Biochemist: The target is the NAD-binding domain of a homoserine dehydrogenase from Betaproteobacteria.

Target sequence: MMKPVNIGILGLGTVGRGTAEVLRANAAEISRRLGRAVNVFMVSTRDEAKARAACPPETLITTDPFEVVRHPEVDIVVEVFGGTEAAKELVLEAIRHGKHVVTANKKLLAEYGSEVFALAEEKT

Starting minibinder, 85 residues: GRPHRIRLYREADGDPGVASIPPPLSPNAPRPPPLSRAELEAIQRLFAARADHPADPRLEKRLIVRAILDRLGIDRPVVDPEDAQ

Modelled complex:
Amino acid sequence: MMKPVNIGILGLGTVGRGTAEVLRANAAEISRRLGRAVNVFMVSTRDEAKARAACPPETLITTDPFEVVRHPEVDIVVEVFGGTEAAKELVLEAIRHGKHVVTANKKLLAEYGSEVFALAEEKT
Amino acid sequence: GRPHRIRLYREADGDPGVASIPPPLSPNAPRPPPLSRAELEAIQRLFAARADHPADPRLEKRLIVRAILDRLGIDRPVVDPEDAQ
Repeated sequence: MMKPVNIGILGLGTVGRGTAEVLRANAAEISRRLGRAVNVFMVSTRDEAKARAACPPETLITTDPFEVVRHPEVDIVVEVFGGTEAAKELVLEAIRHGKHVVTANKKLLAEYGSEVFALAEEKT
Repeated sequence: GRPHRIRLYREADGDPGVASIPPPLSPNAPRPPPLSRAELEAIQRLFAARADHPADPRLEKRLIVRAILDRLGIDRPVVDPEDAQ
């Protein structure tokens, strides 16, 4: 069996928690089809106690979102952190570290989308 | 549009809600032609046109999971526990 696919989530607001929930609800079927486990491996949050209560014990929790995007075990970064300039820095760092980035941050993409996408094209 | 690695996932009204940015290809892998500057700016304008529209968190989480499943090569529908209520 190949090593798991590890997902890092930046932000545990409504969308981040919902994303984790949907992934967990589908994890057995995903693993069966993929031949690899899919884990919500690591999350960043401003509220550790709330995150600890919402996540299973194996999920790593940090208050530093750069720890997620730089983590060697993280494969896919879900950016639901919010804001513009801070989120841009996180997304660019994730791209530099070879991560797949999935973002729902419309304001980020409205303001910096061409810059973000240009970096992704350059680093390939 | 022409094929490219960046994927946009659209809400029910057709406006983009989620972007998927795949990891860098290896230096030796064949790759599609990159997007032009004009194409990148056109994608940015799509998001700018809806930057102030309210988001539906239930749709956004499903689009995010869809993007992940597509990256993993899994084309089955997403099961959302919230829809079973």

Where does the binder sit?

Structural biologist: Its second strand pairs with the target strand at V101 and T103. Its first helix lies against target A110 and F117, and its second covers a hydrophobic patch including target I7, L23 and V102. All structures and outcomes here are computed predictions, not measurements.

Biochemist: For the first round, should I prioritize the binder swaps V18->R + L25->Q?

Structural biologist: No, predicted binding falls sharply. Binder V18, on the pairing strand, rests against target A104, while loop residue L25 grazes target T124. The variant has no reliable placement, so neither swap can be singled out.

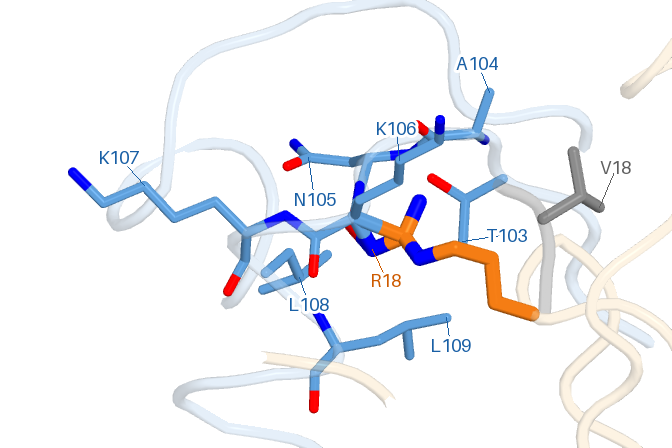
V18->R near target A104 and K106, with the old side chain gray, the new orange and target residues blue. The close-ups each come from a single predicted structure, whose polar contacts are dashed; only those that persist from model to model count as bonds in the text.

Biochemist: I only have budget for improvements. Does P24->E + E60->A qualify?

Structural biologist: It doesn't; predicted binding is flat. Loop position 24 lets go of target G98 and K123, while alanine in the second helix still reaches target V15. Neither original side chain seems essential.

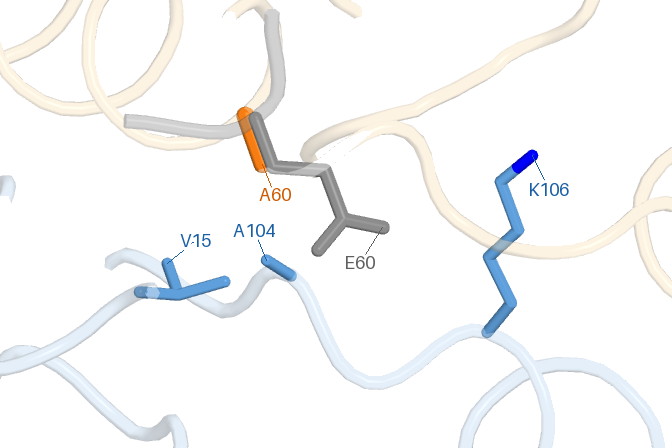
E60->A near target V15, A104 and K106.

Biochemist: What would you expect from R31->A + A51->R + L69->I?

Structural biologist: Expect much weaker binding. Binder R31 originally hydrogen-bonds to target T124, and L69 meets target I30. Arginine at loop position 51 might repel target K107, but there is no dependable pose to check.

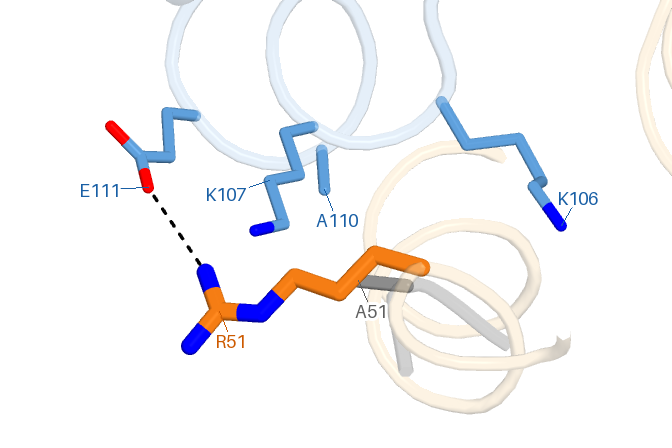
A51->R near target K106, K107, A110 and E111.

Biochemist: Describe E11->A + L40->F + A51->I + I68->A.

Structural biologist: Decline, predicted to be large. The alanines remove a salt bridge to target K106 and the bulk covering target I7, L23 and I76. Either loss could matter, though the variant cannot be placed confidently.

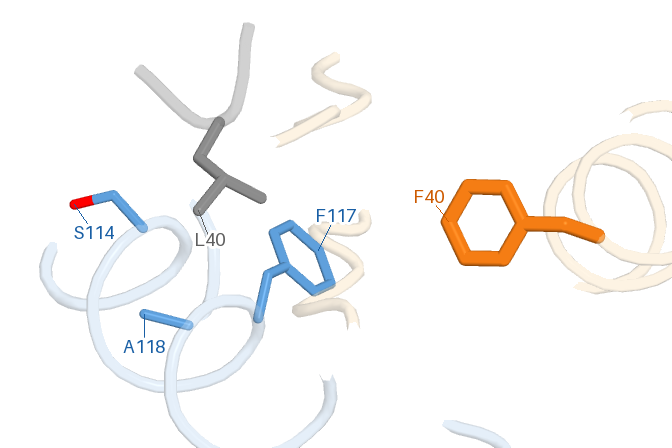
L40->F overlaid on the earlier pose, near target S114, F117 and A118.

Biochemist: Would ordering R31->K + I68->L + R71->Y give me a better binder?

Structural biologist: No, a predicted equivalent. Lysine loses the hydrogen bond to target T124. On the second helix, leucine still covers target I7 and I76, and tyrosine meets target I76 and H100, so similar hydrophobic bulk at 68 appears acceptable.

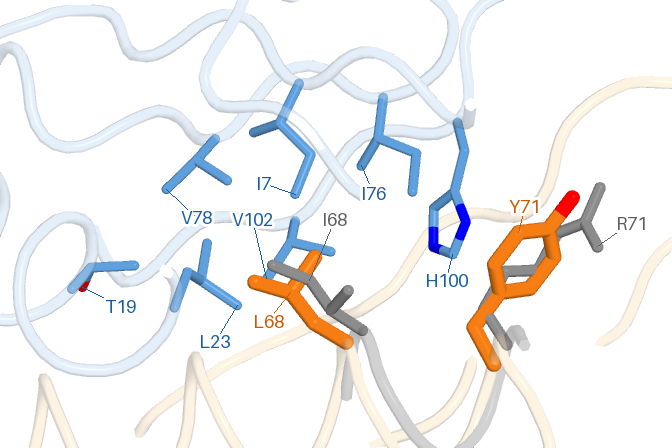
I68->L + R71->Y near target I7, I76, V78 and H100.

Biochemist: Would P24->Q + A51->L + A67->I count as affinity maturation?

Structural biologist: No, it severely erodes predicted affinity. Leucine gains contact with target K106, K107 and A110, and isoleucine keeps target V102. Glutamine trades target G98 for T124. However, binder L40 and Q44 lose contacts, suggesting that the first helix is disturbed.

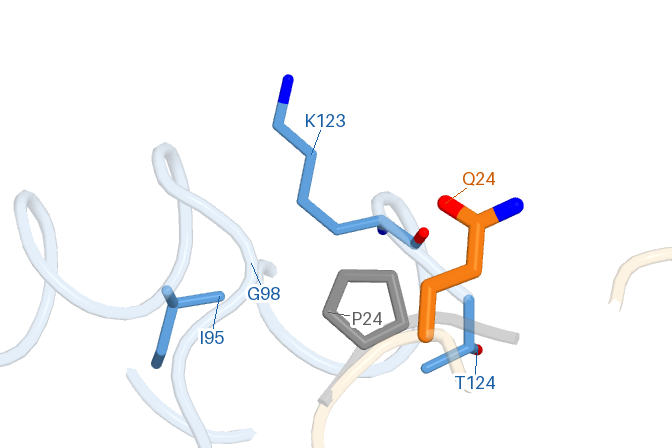
P24->Q near target G98, K123 and T124.

Biochemist: Should I prioritize L35->F + K61->T?

Structural biologist: No particular reason; predicted binding is about unchanged. Loop position 35 keeps its hydrogen bond to target E121, made through the binder's backbone. The shorter threonine retains target G18 but loses V22.

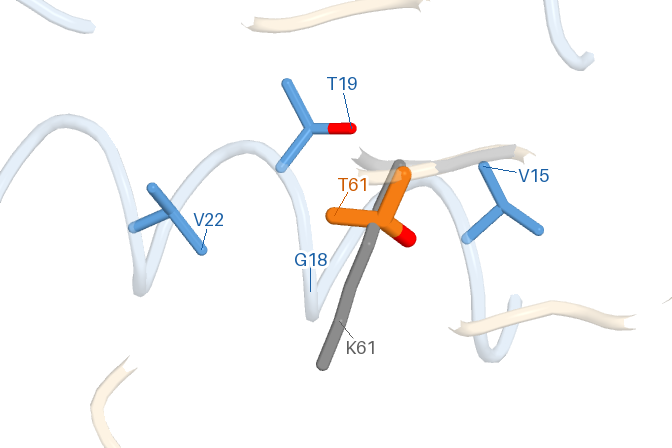
K61->T near target G18 and V22.

Biochemist: Does R5->P + F47->Y + A51->N qualify for my budget?

Structural biologist: It doesn't; predicted binding drops. Tyrosine keeps phenylalanine's partners, target K106, L109 and A110, and asparagine only brushes target K107. Proline loses target T124 and, lacking a backbone hydrogen-bond donor, may unsettle the first strand.

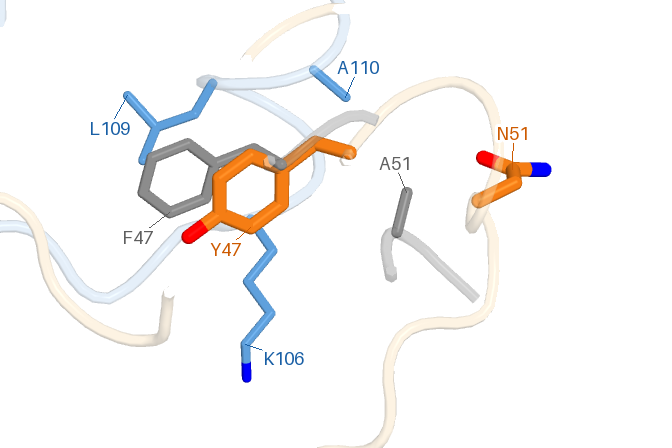
F47->Y + A51->N near target K106, L109 and A110.

Biochemist: What should I expect from L40->M + A55->L + A67->H?

Structural biologist: Expect far weaker binding. Methionine loses target S114, leucine only skims target K106, and histidine stays against target V102. Binder V18, I21 and I68 each lose a contact. Both enlargements of A67 accompany large declines, so space there may be tight.

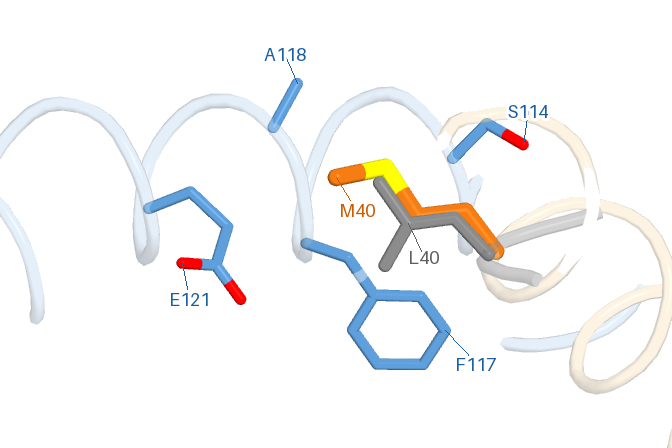
L40->M near target S114, F117 and A118.

Biochemist: A verdict on I21->E + K61->A?

Structural biologist: Decline, and a steep one in the prediction. Binder I21, on the pairing strand, lies against target V101 and F117, while K61 meets target G18 and V22. Burying a charge at 21 is probably costly, though no trustworthy pose emerges.

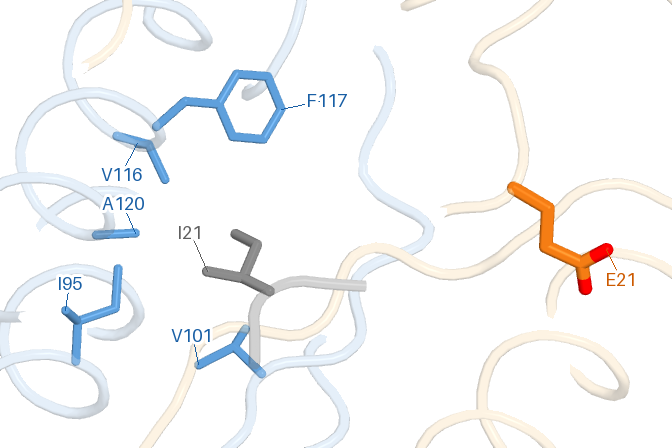
I21->E overlaid on the earlier pose, near target I95, V101 and F117.

Biochemist: Would ordering R50->K + V79->I + P81->I get me something better?

Structural biologist: No, a worse binder is predicted. Lysine eases away from the like charge of target K106. In the tail, however, position 79 loses its backbone hydrogen bond to target N26 and position 81 loses target A25, which may outweigh that relief.

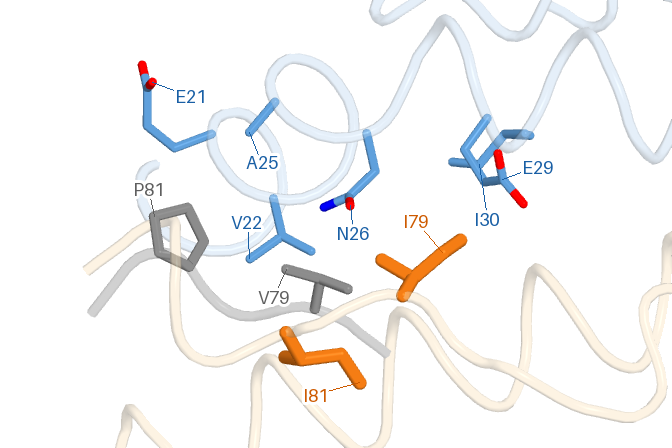
V79->I + P81->I near target V22, A25, N26 and I30.

Biochemist: Is G17->E + V65->I affinity-maturing?

Structural biologist: Yes, predicted affinity rises, and this replaces the start as the incumbent. Glutamate on the pairing strand forms a salt bridge with target K106, which binder E11 gives up. Isoleucine keeps target V22 and L23 and also reaches T19. Either swap could be responsible.

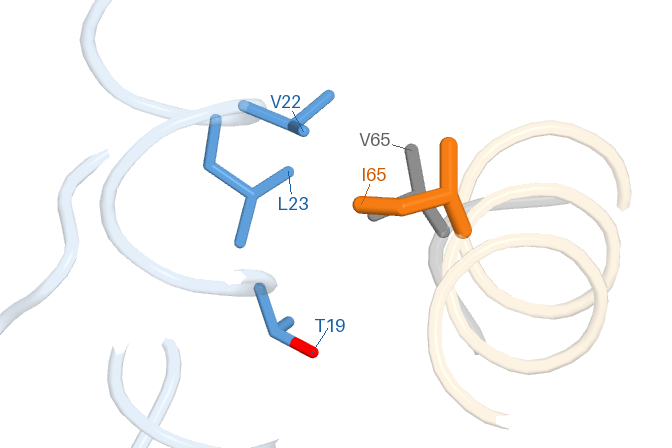
V65->I near target T19, V22 and L23.

Biochemist: On that incumbent, should I prioritize N28->D + L40->R + P77->D + V78->A?

Structural biologist: Yes, predicted binding rises, and all four carry forward. Arginine's long stem preserves the packing against target F117 and A118, and the residue adds hydrogen bonds to target S114. Binder D77 forms a salt bridge with target R33, which A78 also touches; binder D28 has no stable partner. The credit cannot be divided.

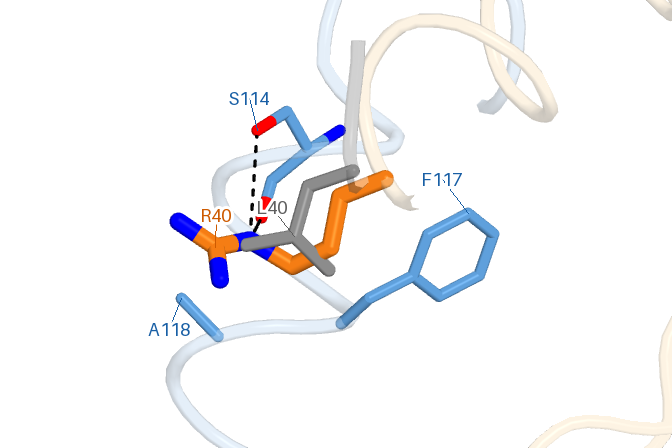
L40->R near target S114, F117 and A118.

Biochemist: Does P27->S + I68->S + R71->V earn a place in my budget?

Structural biologist: It doesn't; predicted binding plunges. Position 27 has little contact to lose, and valine gives up a hydrogen bond to target H100. Serine at 68 no longer covers target I7 and L23, plausibly leaving that greasy patch underfilled, as alanine would.

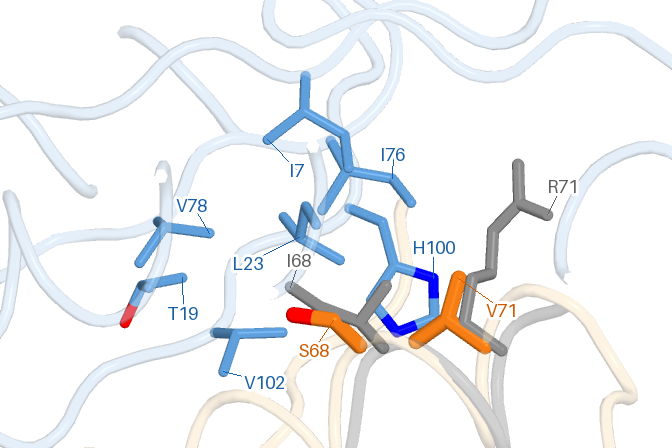
I68->S + R71->V near target I7, L23, I76 and H100.

Biochemist: What would you expect from A12->E + P22->E + A84->L?

Structural biologist: Expect stronger binding, probably; this becomes the incumbent. Binder E22 settles against target H100, L84 grazes target V22, and E12 makes no lasting contact. The binder's N-terminus also gains target I95, E121 and T124, so the benefit may be partly indirect.

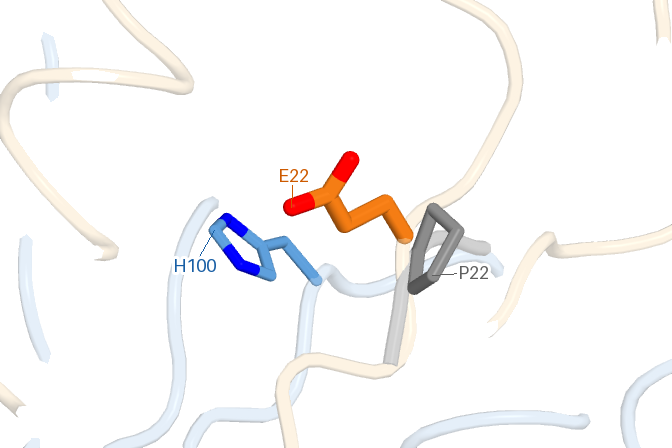
P22->E beside target H100.

Biochemist: Give me a verdict on L8->V + P23->Q + L35->R + K61->S.

Structural biologist: Decline, by prediction. Arginine adds a salt bridge to target E121, but glutamine loses target K99, and serine exchanges packing against target G18 and V22 for a hydrogen bond to V15's backbone. Position 8 stays off the interface. Binder S20 also loses its hydrogen bond to target H100, and these losses may dominate.

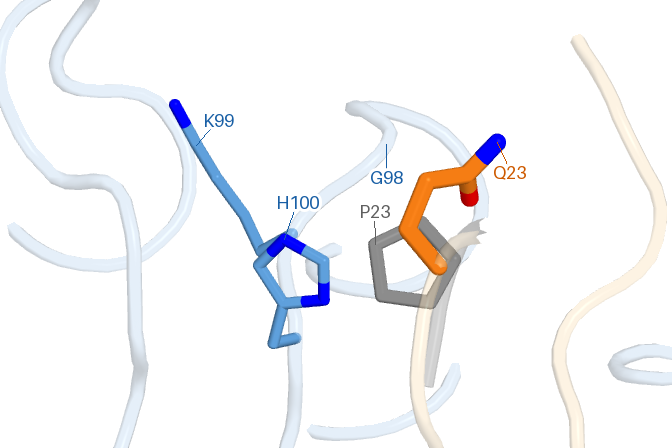
P23->Q near target G98, K99 and H100.

Biochemist: Would ordering E17->G + E22->P improve on the incumbent?

Structural biologist: No, it is predicted to bind worse. Restoring these starting residues removes the salt bridge to target K106, loosens contact with target H100 and costs the binder N-terminal contacts. This round supports the glutamates as a pair without separating them.

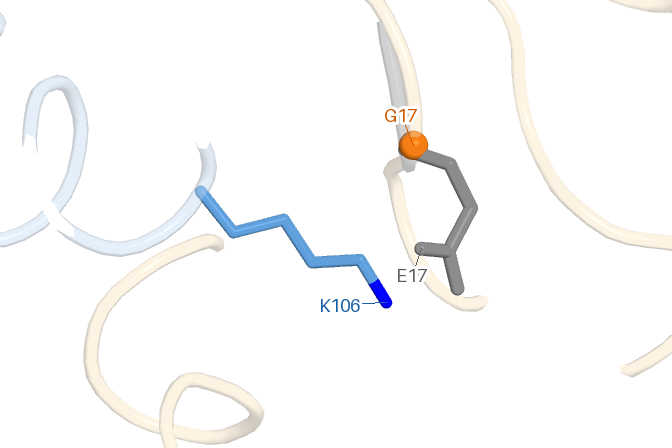
E17->G beside target K106.

Biochemist: Would I6->F + E17->W + D75->S mature affinity?

Structural biologist: No, it erodes predicted affinity. Tryptophan touches target K106 but cannot form a salt bridge, again suggesting that the charge helps. Phenylalanine on the first strand keeps target F117 but loses E121, and position 75 still only skims target R33.

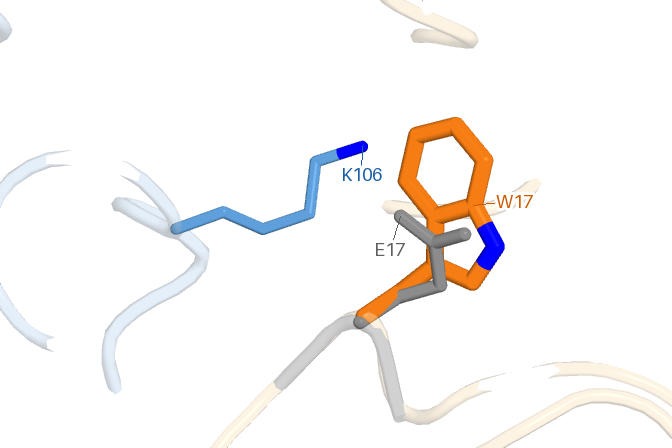
E17->W beside target K106.

Biochemist: Should I prioritize I21->T + E41->R?

Structural biologist: No, predicted binding falls steeply. Position 21 loses target I95 and F117 along with its backbone pairing to V101, position 41 loses a faint contact with target S114, and the binder shifts. As with glutamate, a more polar residue at 21 may fail to anchor the strand.

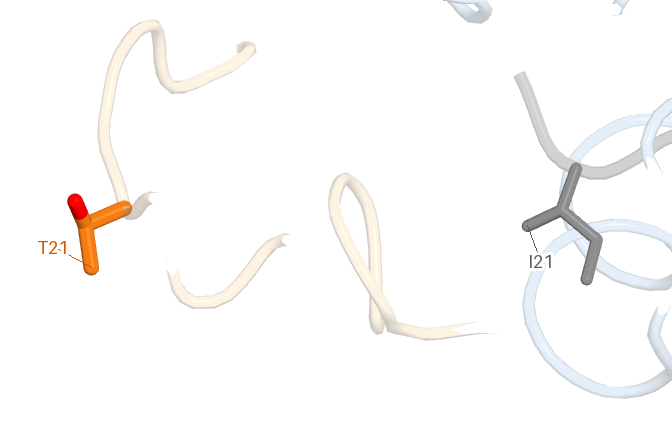
I21->T with the old binder overlaid on the new pose and no target residue close enough to draw.

Biochemist: Which design is best overall?

Structural biologist: The incumbent carrying G17->E + V65->I, then N28->D + L40->R + P77->D + V78->A, then A12->E + P22->E + A84->L. It is predicted to bind far better than the start, with a confidently modelled interface.

Final sequence: GRPHRIRLYREEDGDPEVASIEPPLSPDAPRPPPLSRAEREAIQRLFAARADHPADPRLEKRLIIRAILDRLGIDRDAVDPEDLQ

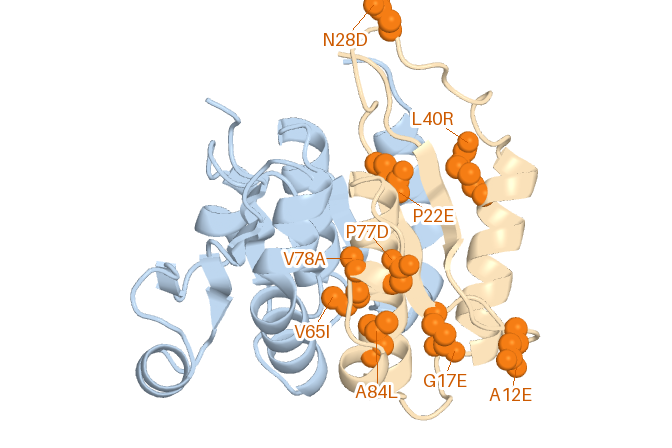
The final complex, with the target pale blue, the binder pale orange and side chains that differ from the start as orange spheres.

Biochemist: What does this target want from a binder?

Structural biologist: The predictions favor a strand paired with target V101 and T103, with hydrophobic binder I21 against target I95 and F117. They favor an aromatic residue at binder 47 beside target L109, and aliphatic bulk along the second helix at 64, 65, 68 and 72, with isoleucine or leucine at 68. Around that core, they favor glutamates at 17 and 22 facing target K106 and H100, aspartate at 77 facing target R33, and arginine at 40 beside target S114.

They disfavor polar residues at binder 21, small ones at 68, and larger replacements for the alanines at 51 and 67. Because every swap comes with others, each of these preferences remains an inference.